# Side-chain replacements in a minibinder against a bacteriophage protein

A glycine is the most distinctive residue of this site: it lies midway along a β-strand, offering a partner its backbone and no side chain at all. It belongs to our target, a bacteriophage protein from Pseudomonadota, and the partner is a 76-residue minibinder. Every structure and effect described here comes from computational prediction, not measurement.

Target sequence: MKNVMVFFNRQQVVVVRVEDGTTTILREYPNGEETHLKIRYAGVHSLTGDHIEFCVAADREITSNEIVEAANKLLK

Starting binder: SKSVLEQFLEVLEEFEKSDESTKKVEFEAKNKNEVKELIEYAKELAKDFDIKIFWMPDPDGRVIKIEVNIKKKKLN

In silico complex, binder last:
């Protein structure tokens, strides 16, 4: 199981748990249109040598600040 | 054309000479090896700088976007 931060339809980011082999997340717009969001791995490396990798799926471009802020709030 | 590490070294040299205490730069890596190379080099700078490296592949997988935040440890 892995946690994926989902940025979809400009809604508040949510975390979805999926099986480790999952590559896409199905989402449906209010008008009924469906889309498959690709799960992407991203990471942050800090000076202490610690690094955090996390999964993101989005229907738009997401800034590094948006991703890091979401990770800090939603992924312990 | 210059590698990500070569570009980072040029930025770092200019940053060290400047009066700035923080610096944010962006690079595009062709593959994960360039990201790993930058991370490994940054670890050796831990005595002099606080460095955070964010990386994330573009949705189409052509490049890996890298964002580096550099802070000098000495106060001026």
């Amino acid at each position: 199981m892995k946690n994926v931060m989902v940025f979809f339809n400009r809604q508040q980011v949510v975390v979805v748990r999926v099986e480790d082999g999952t590559t896409t997340i199905l989402r449906e717009y209010p008008n009924g249109e469906e889309t498959h969001l690709k799960i992407r791995y991203a990471g942050v490396h800090s000076l202490t040598g610690d690094h955090i990798e996390f999964c993101v799926a989005a229907d738009r471009e997401i800034t590094s600040n948006e991703i890091v802020e979401a990770a800090n709030k939603l992924l312990k | 054309s210059k590698s990500v590490l070569e570009q980072f070294l040029e930025v770092l040299e200019e940053f060290e000479k400047s009066d700035e205490s923080t610096k944010k730069v962006e690079f595009e890596a062709k593959n994960k090896n360039e990201v790993k190379e930058l991370i490994e080099y940054a670890k050796e700078l831990a005595k002099d700088f606080d460095i955070k490296i964010f990386w994330m592949p573009d949705p189409d997988g052509r490049v890996i976007k890298i964002e580096v935040n550099i802070k000098k440890k000495k106060l001026n």

The binder's second strand pairs with the target strand, with Ile51, Ile53 and Trp55 making backbone hydrogen bonds to target Leu47, His45 and Gly43, respectively. Binder Phe54 and Met56 reach toward the neighbouring target helix, which carries Ser64 and Ile67. Each mutant is made from, and compared with, the best design so far, called the baseline.

## F54H, W55I and M56W

Together, the second-strand replacements F54H, W55I and M56W are expected to reduce affinity greatly, so the baseline stands. Binder Phe54 and Met56 normally lie against target Ile67, while Trp55 covers target Ala42 and Gly43. The mutant cannot be placed reliably, and any of the three changes could be responsible.

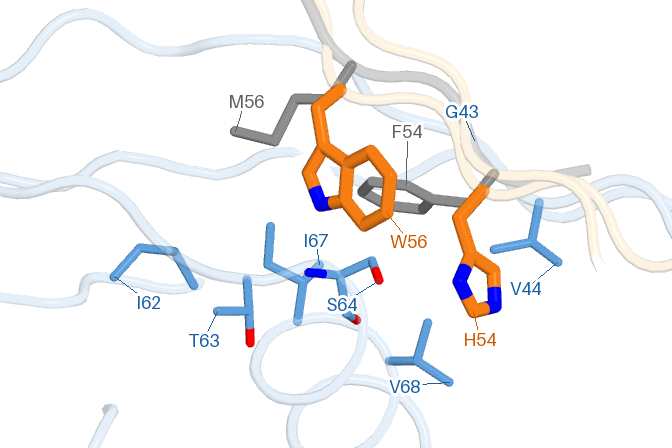
M56W and F54H laid onto the earlier pose near target Val44, Ser64 and Ile67, with old side chains gray, new ones orange and target residues blue. Throughout, dashed lines are the polar contacts of just the one model drawn; the description keeps to bonds found in a majority of the models.

## W55V

W55V alone is expected to reduce affinity and is dropped. The tryptophan spreads over target Ala42, Gly43 and Glu53, whereas valine leaves the binding mode uncertain. Valine could make the same backbone hydrogen bond, so the loss probably concerns the broad indole ring, which suits the open surface above a glycine.

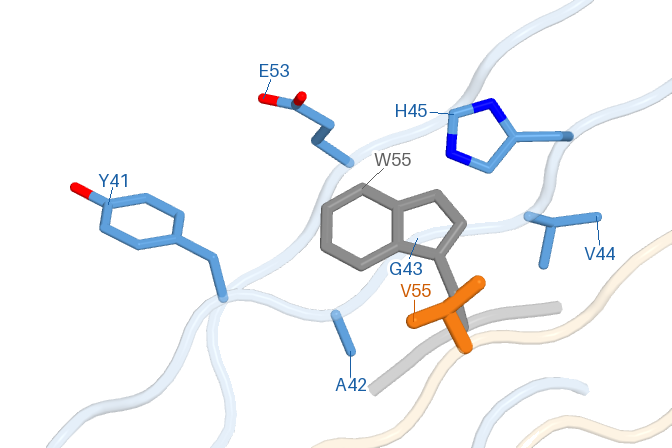
W55V beside target Ala42, Gly43 and Glu53.

## I53Y and W55H

Reduced affinity is also expected for I53Y with W55H, and neither is kept. Both positions pair with the target backbone in the baseline, but the mutant has no dependable placement. Histidine may be too small and polar to stand in for tryptophan, although the tyrosine could contribute too.

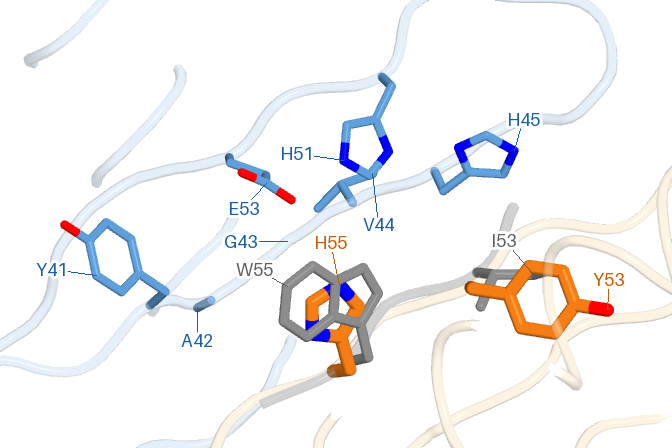
W55H and I53Y near target Gly43, His45 and Glu53.

## K52Y and F54Q

Combining K52Y with F54Q is expected to reduce affinity, leaving the baseline as it is. Binder Lys52 only grazes target His45 and Ser46, while Phe54 nestles among target Val44, Phe54, Ser64 and Ile67. The new contacts are uncertain, but a polar amide seems a poor match for that largely hydrophobic patch.

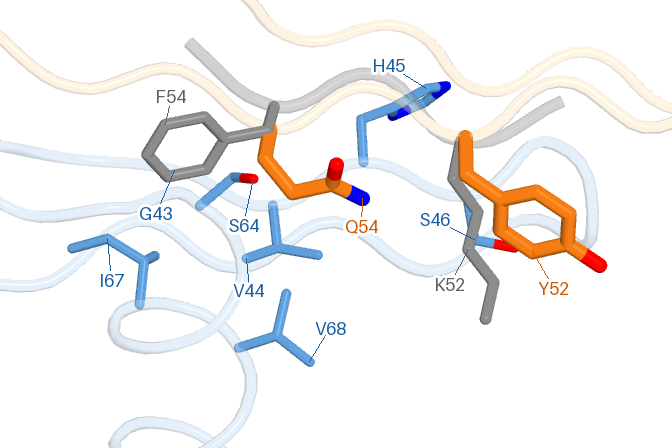
F54Q and K52Y with target Val44, His45, Ser46 and Ile67.

## K52R

K52R is expected to enhance affinity and enters the baseline. Where lysine hardly engages the target, arginine lies against target Val44 and hydrogen-bonds to Asn65 in the target helix. The charge is the same, so the gain plausibly comes from longer reach and the hydrogen-bonding guanidinium group.

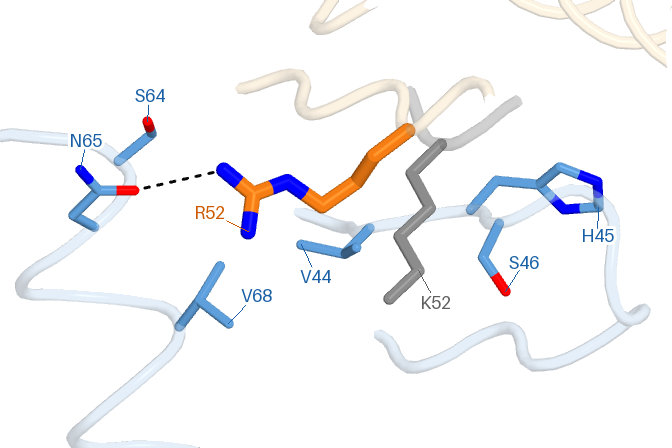
K52R beside target Val44 and Asn65.

## R52E and I53E

A large reduction in affinity is expected from R52E with I53E, and the pair is discarded. The arginine that reaches target Val44 and Asn65 is gone, and a charge replaces the isoleucine opposite target His45. No reliable complex emerges. Adjacent carboxylates may be costly to shield from water, and glutamate also favours a strand less than isoleucine does.

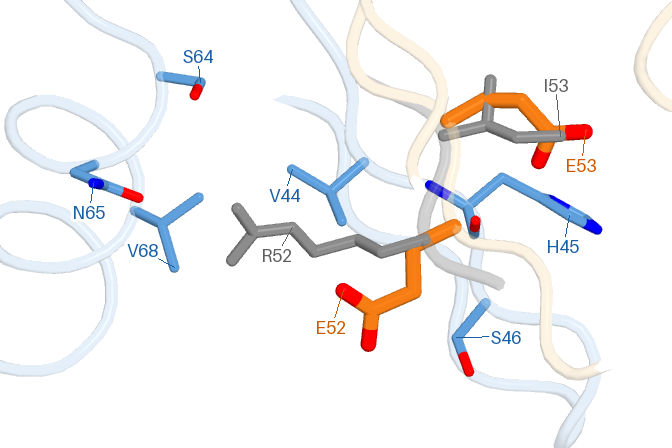
R52E and I53E near target Val44, His45 and Asn65.

## K32N and F54L

The mutant carrying K32N and F54L is expected to have reduced affinity and is set aside. In the binder's second helix, position 32 gives up a glancing contact with target Glu53. Leu54 still meets target Val44, Ser64 and Ile67, but exchanges target Phe54 for Val68, and binder Pro59 leaves target Arg40. Hydrophobicity alone may not suffice at position 54, though the two replacements are not separated.

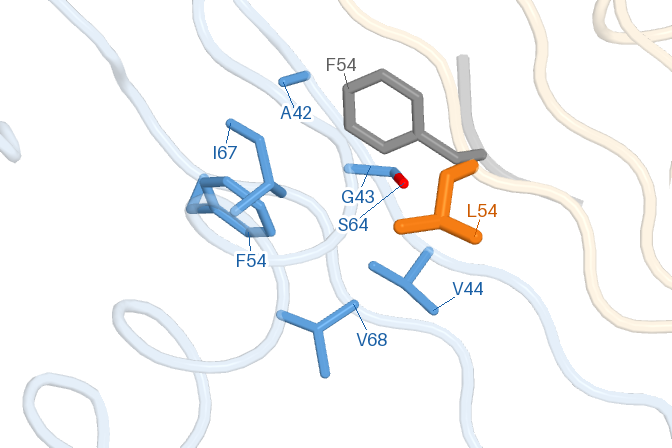
F54L among target Val44, Phe54, Ile67 and Val68.

## F54V and E67V

F54V with E67V is expected to enhance affinity greatly, and both go forward. Val54 keeps contact with target Val44, Ser64 and Ile67. On the binder's third strand, Val67 rests against target Ser64, where glutamate made a hydrogen bond.

The neighbours adjust too: binder Trp55 reaches target Val44, Met56 trades target Ala42 for Ser64, and Lys32 forms a salt bridge with target Glu53. A compact, β-branched residue at position 54 may let the paired strands settle better, but the credit belongs to the pair.

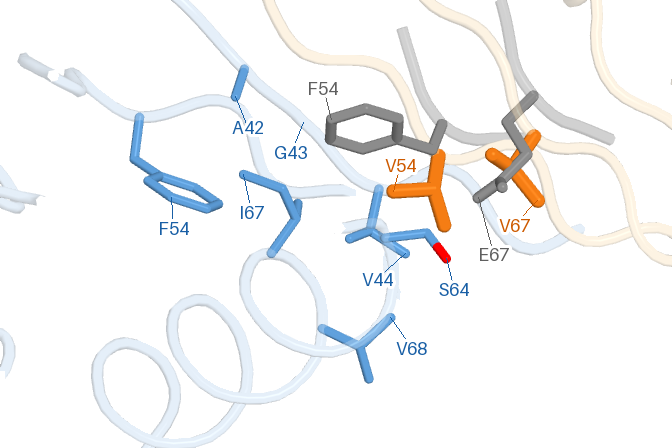
F54V and E67V with target Val44, Ser64 and Ile67.

## D50E

Affinity is expected to stay about the same with D50E, which is not adopted. At the start of the binder's second strand, aspartate just brushes target Thr48, and glutamate finds no lasting partner. This position appears peripheral.

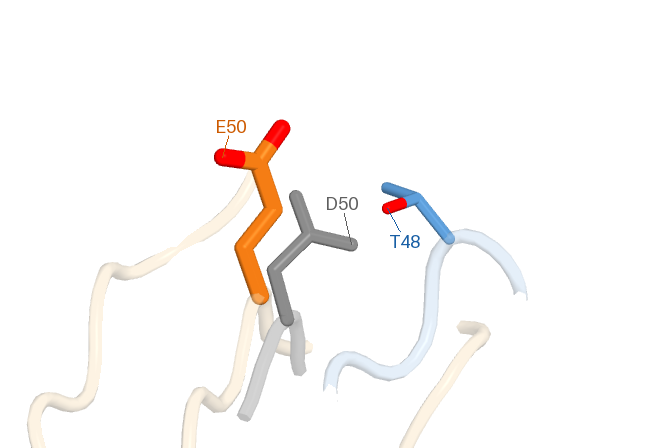
D50E beside target Thr48.

## K32R, R52Y and V54Y

K32R, R52Y and V54Y are together expected to reduce affinity sharply, so the baseline holds. They alter the salt-bridge partner of target Glu53 and the side chains at positions 52 and 54 that lie on target Val44. The resulting arrangement is uncertain. Tyrosine's bulk and hydroxyl may fit poorly where valine sat, and losing the arginine may add to the cost.

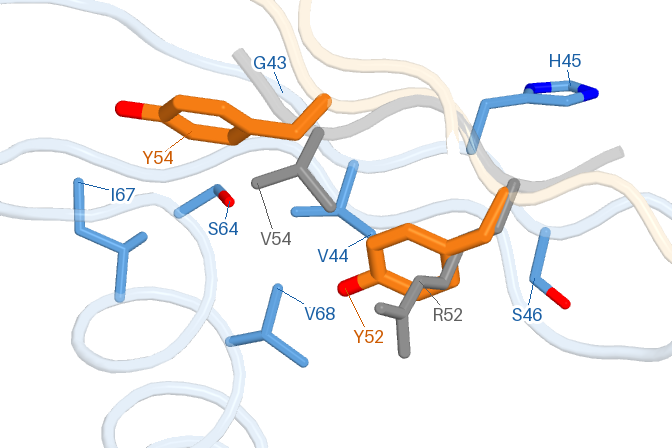
V54Y and R52Y near target Val44, Ser64 and Ile67.

## A42G and K65E

We expect reduced affinity from A42G with K65E, and neither is retained. Binder position 42, in the second helix, only skims target Leu47 before and after. On the third strand, Lys65 forms a salt bridge with target Glu61 that glutamate cannot keep. The charge reversal is a plausible cause, as is loosening of the helix by glycine.

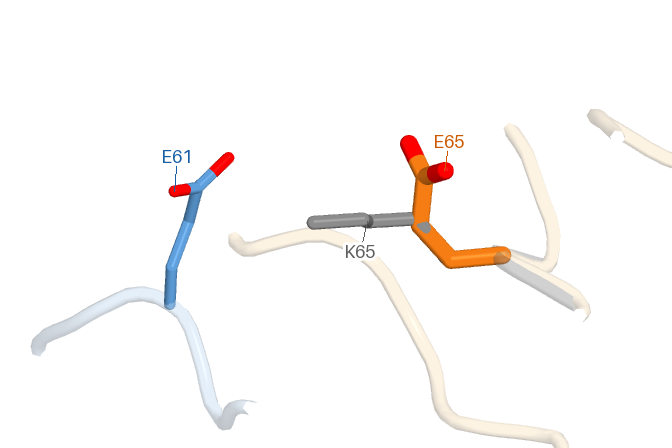
K65E beside target Glu61.

## G61L

G61L is expected to leave affinity essentially unchanged, and the glycine stays. This binder loop position has a marginal contact with target Arg40, and leucine makes no persistent one. Elsewhere, binder Trp55 gains a hydrogen bond to target His51 while it and Arg52 leave target Val44, shifts with no evident net benefit.

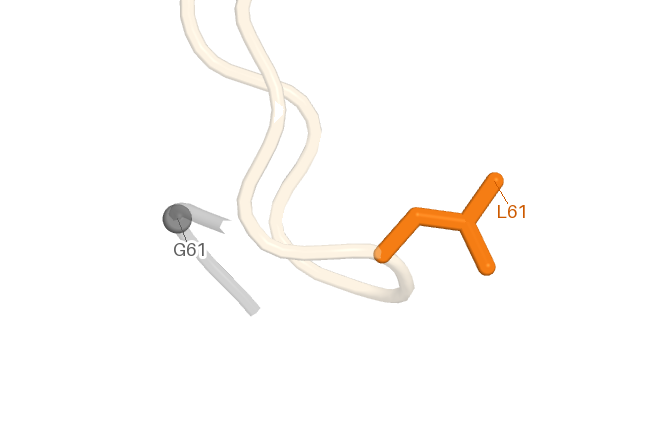
G61L with the old binder laid onto the new pose and no target residue close enough to draw.

## K43E, V54L and G61A

For K43E, V54L and G61A, the expectation is greatly reduced affinity, and all are dropped. Binder Lys43, in the second helix, lightly touches target His45 and Leu47, and Gly61 is similarly marginal, whereas Val54 is central. The mutant cannot be positioned with confidence. Leucine at position 54 again accompanies a loss, which suggests a shape mismatch without excluding an effect of the charge reversal.

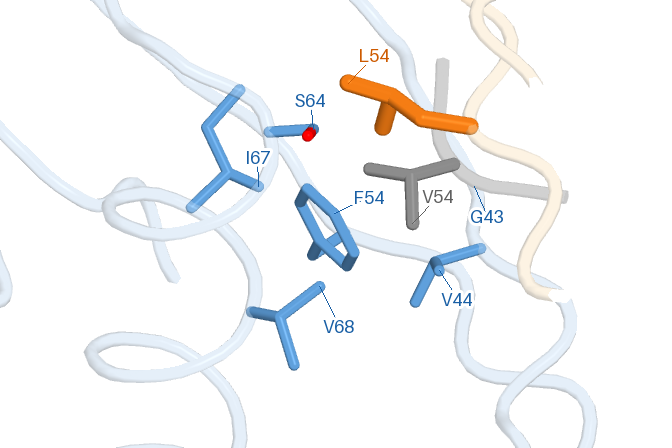
V54L among target Val44, Phe54, Ser64 and Ile67.

## I53K, W55R and G61Q

Introducing I53K, W55R and G61Q is expected to reduce affinity steeply, so nothing is carried forward. Long, positively charged side chains now occupy the positions that paired with target His45 and Gly43, and no trustworthy binding mode remains. Losing the indole is a likely contributor, given W55V.

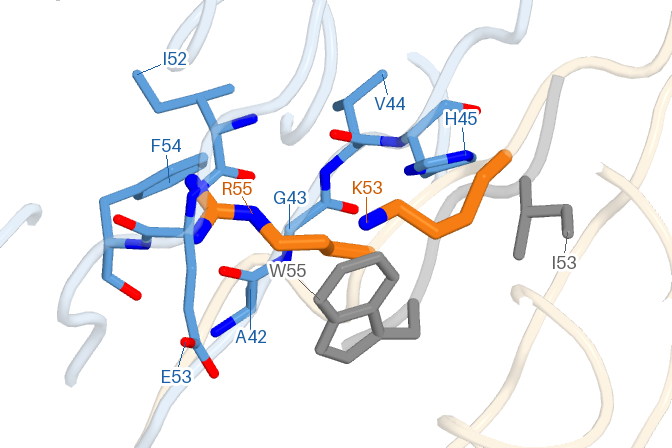
W55R and I53K laid onto the earlier pose near target Gly43, His45 and Glu53.

## P57K and V67E

Enhanced affinity is expected from P57K with V67E, making this mutant the baseline. Binder Pro57 leans on target Arg40 and Val56, whereas Lys57 makes a backbone hydrogen bond with target Tyr41. Proline has no amide hydrogen and restricts the backbone, so its removal may be what lets the strand pairing extend.

The restored Glu67 again hydrogen-bonds to target Ser64, and binder Arg52 moves off target Val44 to bond with Ser64 and Asn65. Either replacement could supply the gain, but valine at position 67 is evidently dispensable here.

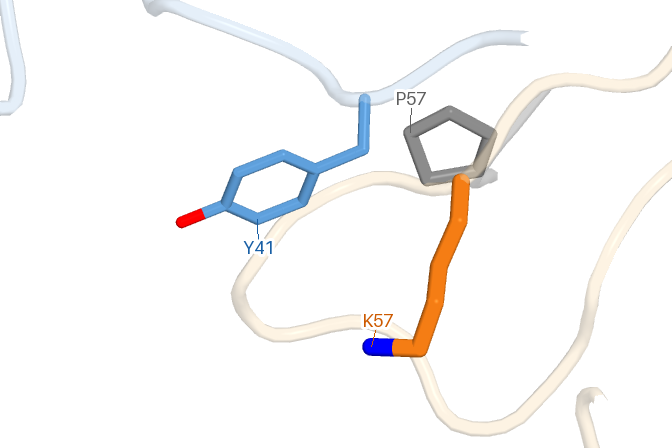
P57K beside target Tyr41, with the old binder laid onto the new pose.

## K32M

No appreciable change in affinity is expected for K32M, and lysine remains. Methionine loses the salt bridge to target Glu53 and makes no stable contact of its own. That ion pair seems to contribute little, perhaps because water competes well for both charges.

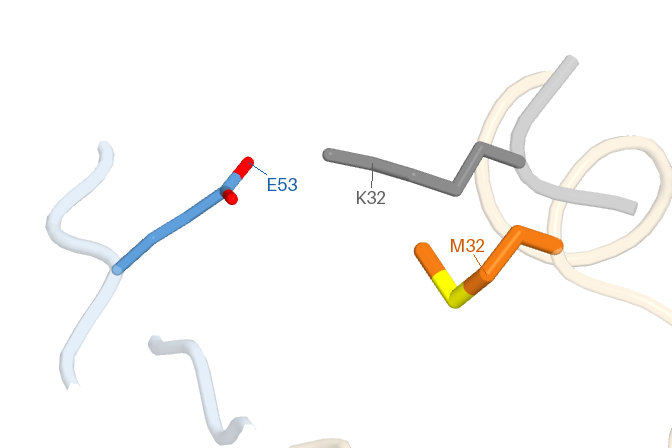
K32M beside target Glu53.

## K36Y, G61K and I64A

K36Y, G61K and I64A are jointly expected to enhance affinity, and all three join the baseline. In the second helix, Lys36 had no regular partner, but Tyr36 lies against target Glu53 and hydrogen-bonds to it, while the salt bridge from binder Lys32 disappears. Binder Ile51 regains its backbone bond to target Leu47, and Trp55 adds a hydrogen bond to target His45.

Binder positions 61, in the loop, and 64, in the third strand, hold no steady contact before or after. Tyrosine is therefore the most visible candidate, though the others could act through the binder's fold.

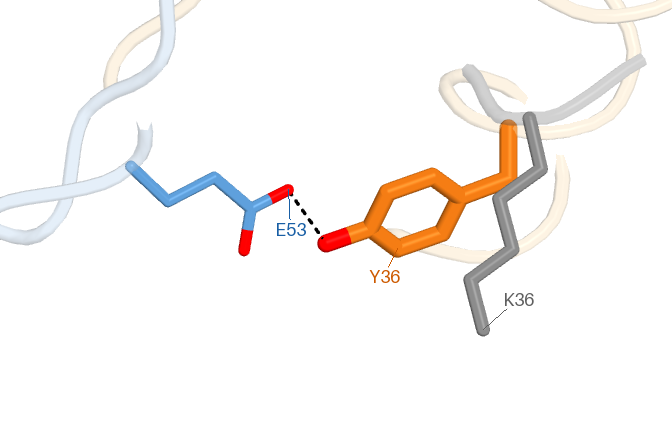
K36Y beside target Glu53.

## D60M

With D60M, expected affinity is about level, so the baseline keeps aspartate. This loop residue loses its salt bridge to target Lys38, and nearby binder Asp58 loses its bridges to target Lys38 and Arg40. However complementary those charges look, their pairing appears to add little.

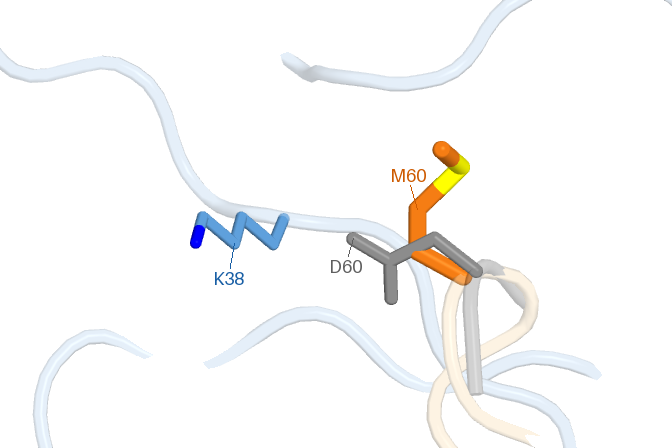
D60M beside target Lys38.

## V54A, D58P and D60I

The combination of V54A, D58P and D60I is expected to reduce affinity greatly and is rejected. Ala54 no longer fills the space against target Val44 and Ile67. In the loop, Pro58 only grazes target Arg40 and Ile60 has no partner, while binder Ile51 comes away from target Leu47. Since D60M sheds the loop's salt bridges harmlessly, lost packing at position 54 or the constraint of proline is the likelier explanation.

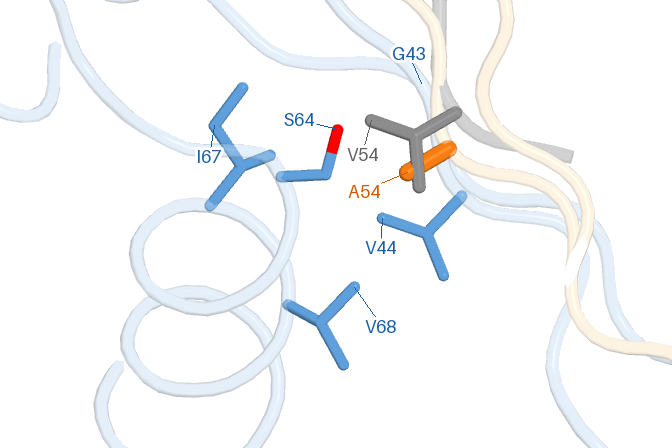
V54A among target Val44, Ser64 and Ile67.

## The design with K36Y, K52R, F54V, P57K, G61K and I64A

The best design carries these six replacements, which together are expected to enhance affinity greatly over the start.

Final binder: SKSVLEQFLEVLEEFEKSDESTKKVEFEAKNKNEVYELIEYAKELAKDFDIRIVWMKDPDKRVAKIEVNIKKKKLN

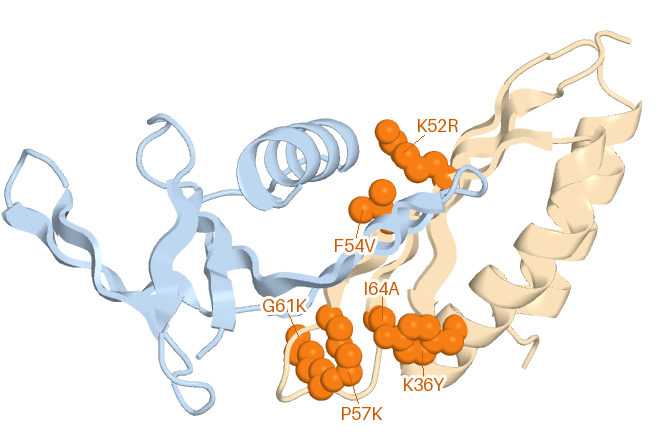
The whole final complex, with the target pale blue, the binder pale orange and side chains that differ from the start as orange spheres.

## What this target wants from a binder

The predictions favour a binder strand whose positions 51, 53, 55 and 57 pair with the backbone of target Leu47, His45, Gly43 and Tyr41. The clearest side-chain preferences, each supported by a single replacement, are tryptophan over valine at 55, covering the target glycine, and arginine over lysine at 52, reaching the target helix.

Combined replacements suggest a compact hydrophobic valine at binder position 54, against target Val44 and Ile67, a residue with a free backbone amide at 57, and tyrosine at 36, beside target Glu53. Binder Lys65 may also be worth keeping. Positions 32, 50, 60 and 61 each tolerate a replacement, even where it costs a salt bridge.

The predictions disfavour mutants that remove Trp55, put a charge at binder position 53, or place a polar residue, leucine or alanine at 54, though most of these changes come in combination. Overall, they favour continuous strand pairing with closely fitted side chains along it.